# A nanobody against a dinitrogenase cofactor biosynthesis protein

The starting design is a nanobody that sets its three CDR loops against helices and adjoining loops of a dinitrogenase iron-molybdenum cofactor biosynthesis protein from Bacillota.

Target sequence: MKIAVNYDNGNIFQHFGSTKQFKLYEVENQKVVSTRLLDANPQGHATLAVQLIDEKVNVVICGTLGMRMLNLLEEGGIEVCGNVEGSCDQAVEAYLEGNLQYSKEAHACSCSH

Starting design: QVQLVESGGGLVQAGGSLRLSCAASGRTSFILSMGWFRQAPGKERDIVAAITSNGNRIYYADSVKGRFTISRDNAKNTVYLQMNSLKPEDTAVYYCNAKGVYLDSTEIYDSWGQGTQVTVSS

A model of the two together, with the target as the first chain:
């Protein structure tokens, strides 16, 4: 399983369309086995969704995003956990434990799909 | 632009099986999902099955669950529809569909194949 987080110096970058890096987490048996940084496509926007789909990302943990970006990610088969703040590493740990708090209101219940 | 080429249609007896293939070519790196639709005479085109590009989500129409299986070849940009336990009501033209995205916007677009006839005789 592969989890992506919009990345800014260890913290979750808040505006999806302007993301400069993703941190990618390889997960096996509910444990992170490796991580790497992925430079986001400088064109941004739809290219970010395509990039994550090409990387075989299963889940993205992010801050704010628009409905169009959400639709692209979900159409590509990516689970979206939005409106998350704070440390990337802590958010991934919380997700794997089933304890991640994220808002369904901000992206029209996108994570409930 | 994406081009879709279907194959594998034909005539089969009720209870038989067919496997449809759809090969995508062109700008395939921008495909979000692919699927199969069907249109019987006098009816609207209805979704049969769909699969996302990463393979994480699969959809089936209720009328085909347990009988049809959609799959994707990761290396070839090709999707397959394995159709088992075929019934006369499965008779239709089957169309491959791909949903893609324009890079400069977040607009989703559909591409369609030419269709392949499936006829199930009683």

CDR1 meets target V50 and E75, CDR2 lies against target G76 and G77 and reaches V57 and N58, and CDR3 covers target T47, R68, L72 and E75. Every structure here is modeled, and every verdict on binding is predicted from the modeled interface rather than measured.

Each step makes one replacement in the working design, the best nanobody so far.

## CDR1 and CDR3 on the helices

Problem 1. In CDR1, L32 rests against target E75. What does L32W do?

Solution. It ranks far worse, and leucine stays. The variant has no reliable pose, so it is only an inference that the indole is too bulky here.

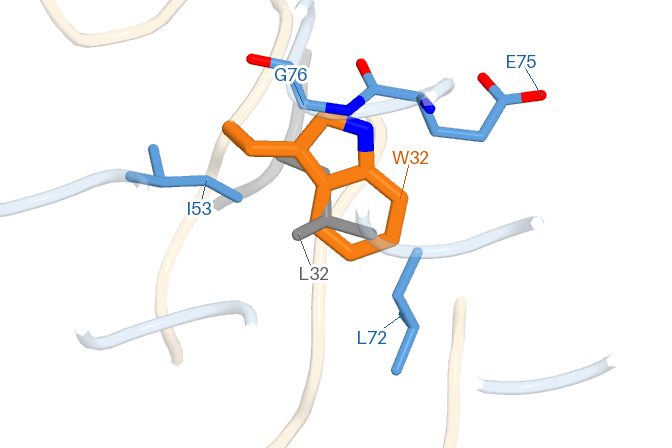
L32W beside target I53, L72, E75 and G76, with the old side chain gray, the new one orange and target residues blue. Throughout, dashed lines are the polar contacts of just the one model drawn; the text follows the consensus of the predictions, so the two can differ.

Problem 2. The next CDR1 residue, S33, hydrogen-bonds to target E75. How does S33A fare?

Solution. The ranking is about the same, and serine is retained. Alanine only grazes E75 and binder K99 loses its contact there, while binder L32 gains one with target G76. The hydrogen bond may be worth little, or the new packing may offset its loss.

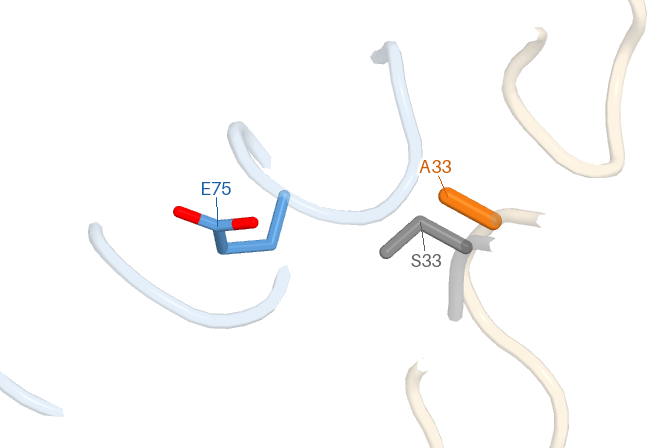
S33A with target E75.

Problem 3. L103 in CDR3 lies against target T47. What follows from L103T?

Solution. The replacement is expected to reduce affinity and is dropped. No dependable pose emerges; the shorter, more polar threonine perhaps covers this helix less well.

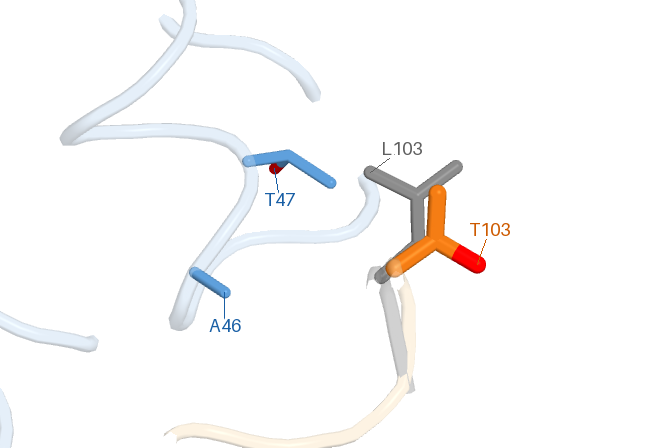
L103T near target A46 and T47.

## The G77 loop and the surface under CDR1

Problem 4. R57 in CDR2 contacts target G77. How does R57K compare?

Solution. It ranks better and enters the working design. Lysine keeps the G77 contact, and binder I108 gains packing against target N71. The charge is unchanged, so a slimmer tip may be letting the nanobody settle more closely.

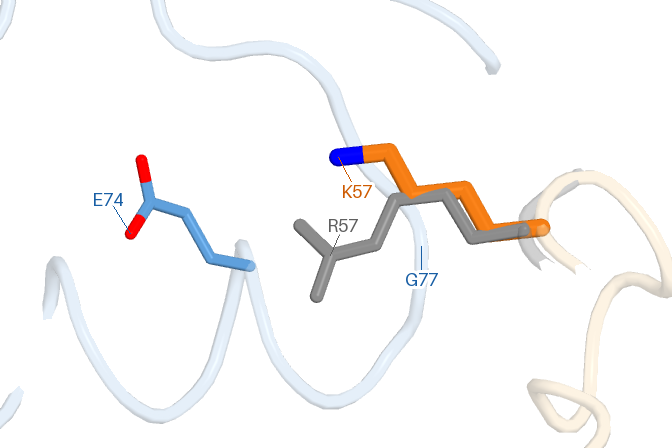
R57K beside target E74 and G77.

Problem 5. The ring of F30 in CDR1 sits on target V50. What happens with F30L?

Solution. The design ranks worse, so phenylalanine remains. The pose is too uncertain to explain why, though hydrophobic character alone seems insufficient here.

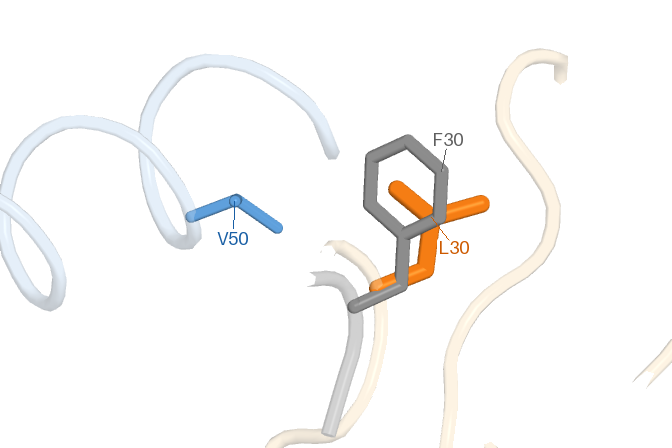
F30L with target V50.

Problem 6. In the working design, L32 of CDR1 touches target L72 as well as E75. What is the effect of L32K?

Solution. It is expected to reduce affinity sharply and is discarded. No trustworthy pose results. Although lysine could in principle pair with glutamate, burying a charge beside target L72 probably costs more than it returns.

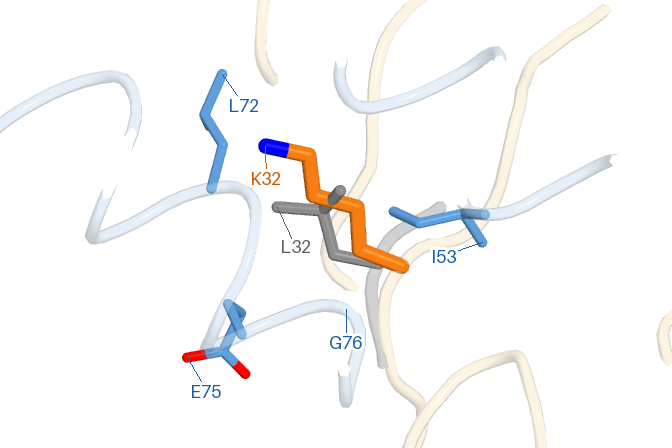
L32K laid onto the earlier design's pose, with target I53, L72, E75 and G76.

Problem 7. F30 still provides the CDR1 contact with target V50. How does F30P fare?

Solution. Proline is expected to enhance affinity and is carried forward with R57K. It too rests on V50, so the contacts alone do not explain the gain. Its ring restricts the backbone and may hold CDR1 in a suitable shape, which leucine would not do.

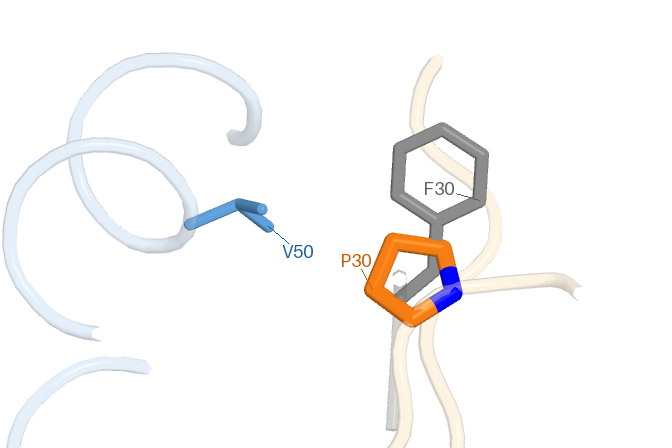
F30P with target V50.

## CDR3 near R68 and CDR2 near the glycines

Problem 8. T106 in CDR3 touches target A46, R68 and L72. What does T106V change?

Solution. Predicted affinity is essentially unchanged, and threonine stays. Valine keeps A46 and R68 but loses L72, while binder N56 gains a hydrogen bond to the backbone of target V57. Since the two side chains are similar in size, the hydroxyl appears dispensable.

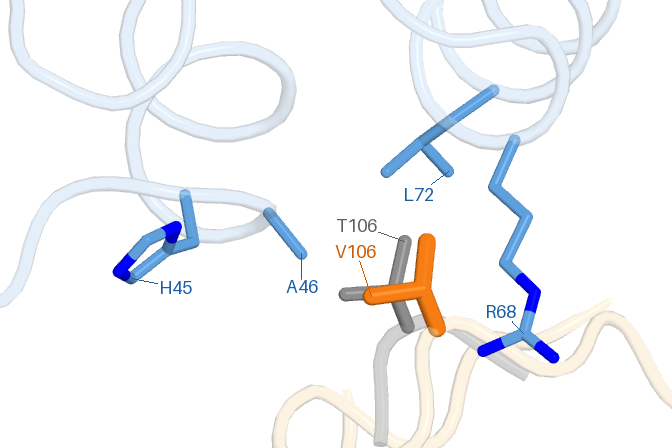
T106V among target H45, A46, R68 and L72.

Problem 9. S53 in CDR2 only brushes target I53 and G76. Where does S53L rank?

Solution. It ranks worse and is set aside. Leucine finds no lasting target contact, and binder N56 loses its hydrogen bond to target N58, although binder L32 gains contact with target G76. The added bulk may disturb CDR2 without adding packing of its own.

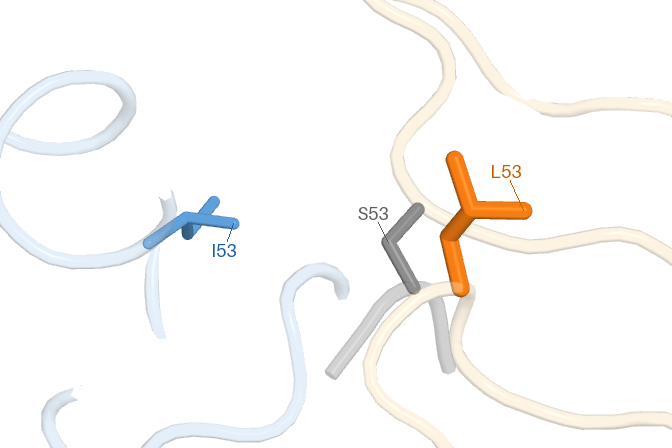
S53L near target I53.

Problem 10. K57 in CDR2 lies against target G77. What comes of K57T?

Solution. Threonine is expected to reduce affinity, so lysine is kept. The new side chain hardly reaches G77. Arginine and lysine both cover that residue, which suggests that length matters.

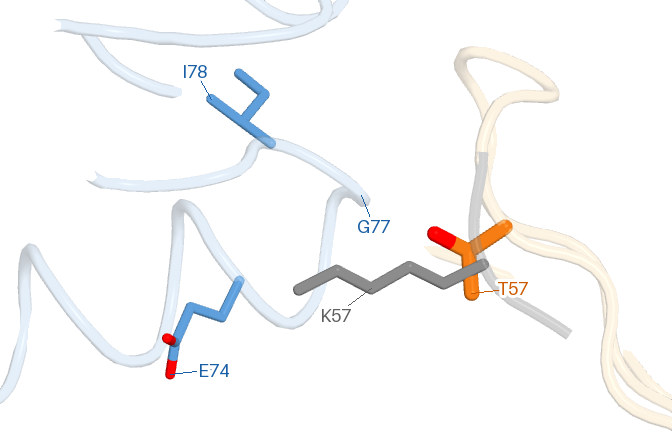
K57T beside target E74, G77 and I78.

## The patch around L72

Problem 11. V101 in CDR3 nestles against target L72. How does V101K compare?

Solution. It ranks far worse, leaving valine in place. The variant cannot be positioned with confidence. A long, charged side chain is probably a poor substitute in a compact hydrophobic contact.

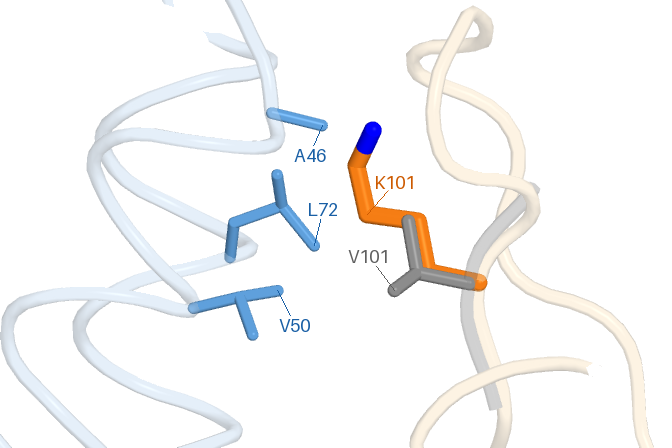
V101K laid onto the earlier design's pose, with target A46, V50 and L72.

Problem 12. L32 in CDR1 spans target L72 and E75. What does L32Y do?

Solution. A large loss of affinity is predicted, and the replacement is dropped. Tyrosine meets target I53, E75 and G76, and the nanobody shifts. Binder P30 gains contact with target D54, while binder N54 gains packing against target K56 and a backbone hydrogen bond to target N58. However, binder S33 loses its hydrogen bond to target E75, binder K99 its packing there, and binder L103 its contact with target A46. The ring seems to fit only by displacing the interface.

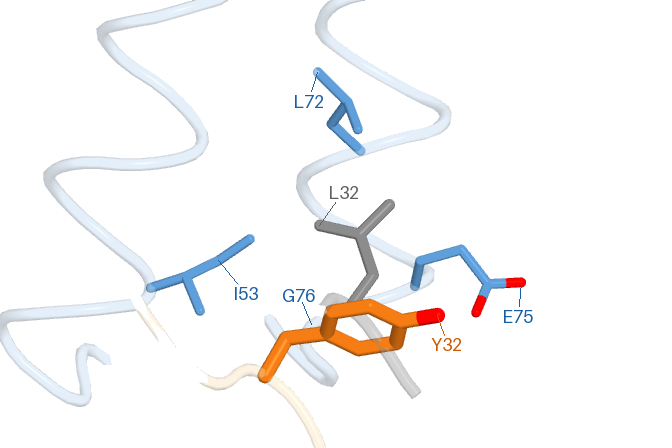
L32Y among target I53, L72, E75 and G76.

Problem 13. T106 in CDR3 still meets target A46, R68 and L72. What follows from T106A?

Solution. The variant ranks better and becomes the working design. Of those partners, alanine retains only R68, so added side-chain packing is not the explanation. With valine and threonine about level, removing their shared branched bulk may ease crowding.

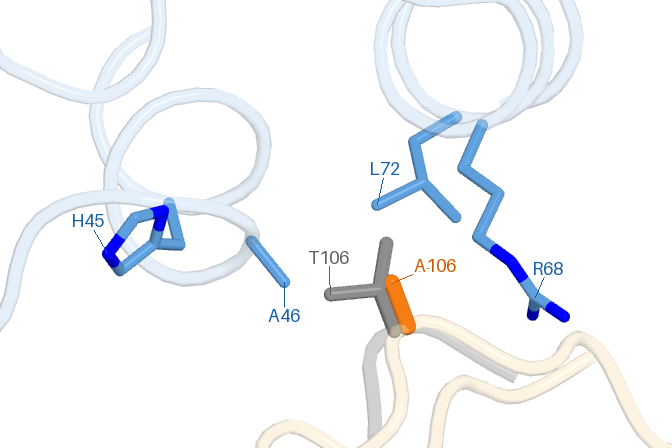
T106A among target H45, A46, R68 and L72.

Problem 14. L32 in CDR1 keeps its contacts with target L72 and E75. How does L32F fare?

Solution. Phenylalanine ranks far worse and is not adopted. There is no reliable pose, but alongside tryptophan and tyrosine the result suggests that aromatic bulk fits badly even without a polar group.

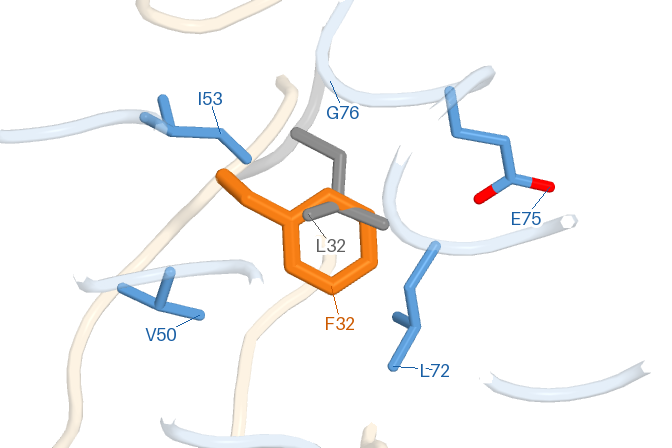
L32F near target V50, I53, L72, E75 and G76.

Problem 15. With that same CDR1 leucine against target L72 and E75, what is the effect of L32E?

Solution. It is expected to reduce affinity greatly, and leucine stays. The binding geometry is uncertain. Repulsion from target E75 may contribute, but lysine also fares badly, so burying either charge is the likelier difficulty.

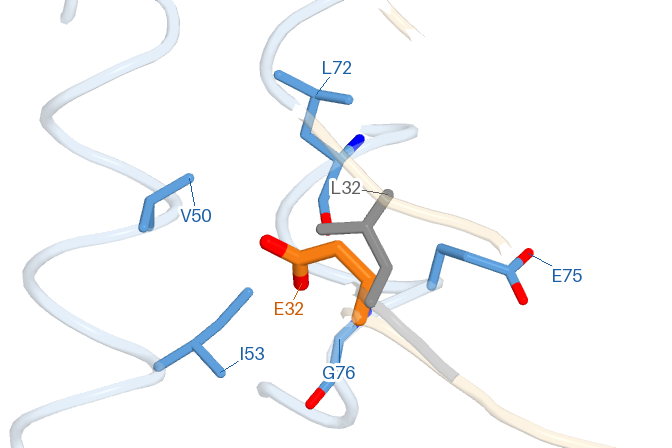
L32E laid onto the earlier design's pose, with target V50, I53, L72, E75 and G76.

## The surface from E75 to G77

Problem 16. T52 in CDR2 sits against target G76 and G77. Where does T52I rank?

Solution. It ranks far worse, so threonine remains. Isoleucine only skims target E75, G76 and G77. Hydrogen bonds disappear from binder S33 to target E75, binder N54 to the target V57 backbone, and binder N56 to target N58. Binder P30, L32 and V101 gain contacts with target D54, I53 and V50 respectively, apparently too little to compensate. Glycines allow a close approach, and the larger side chain probably props CDR2 away.

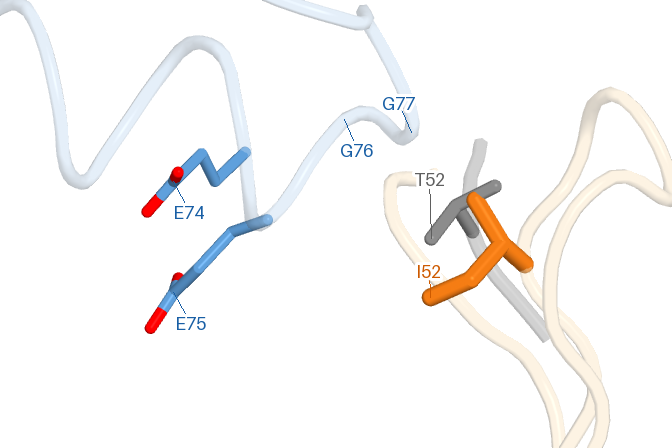
T52I beside target E74, E75, G76 and G77.

Problem 17. K99 in CDR3 leans on target E75. What happens with K99R?

Solution. Arginine is expected to reduce affinity, and lysine is retained. The new residue forms a salt bridge with E75, so the contacts do not account for the loss. Desolvating and accommodating the larger group may outweigh the pairing.

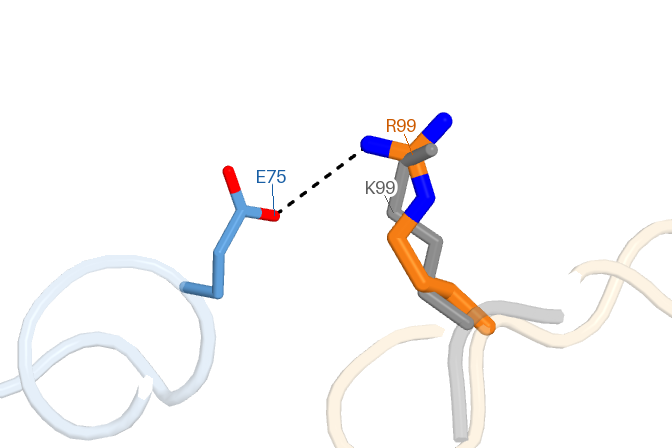
K99R with target E75.

## The whole interface

The best design carries F30P, R57K and T106A. It ranks far better than the start, and its interface is predicted with moderate confidence.

Final design: QVQLVESGGGLVQAGGSLRLSCAASGRTSPILSMGWFRQAPGKERDIVAAITSNGNKIYYADSVKGRFTISRDNAKNTVYLQMNSLKPEDTAVYYCNAKGVYLDSAEIYDSWGQGTQVTVSS

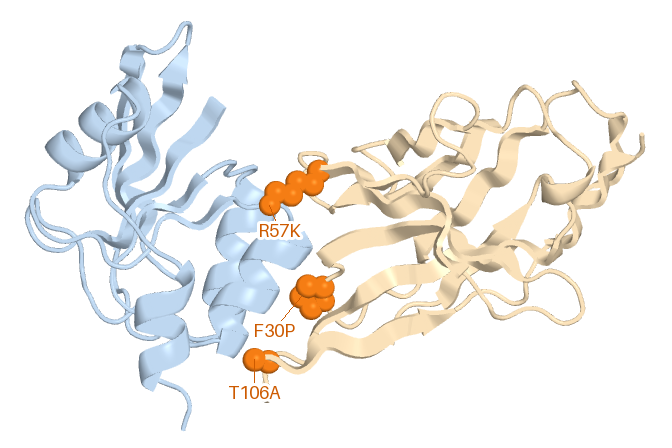
The final complex, with the target pale blue, the binder pale orange and side chains that differ from the start as orange spheres.

The predictions favor aliphatic side chains over the target helices: binder L32 and V101 against target L72, and binder L103 against target A46 and T47. Binder I108 also covers L72, though it is untested. Target E75 is met by binder S33, whose hydroxyl appears optional, and by K99, where lysine is preferred to arginine.

Along target G76 and G77, the predictions favor a close-fitting CDR2, with small polar residues at binder positions 52 and 53. These appear to let binder N54 and N56 keep their hydrogen bonds to the target backbone and N58. Elsewhere in the binder they favor proline at 30, the long, slender lysine at 57 and the small alanine at 106.

The replacements to avoid most, by these predictions, are aromatic or charged residues at binder position 32, lysine at 101 and isoleucine at 52. Leucine at 30 or 53 and threonine at 57 or 103 carry smaller predicted costs.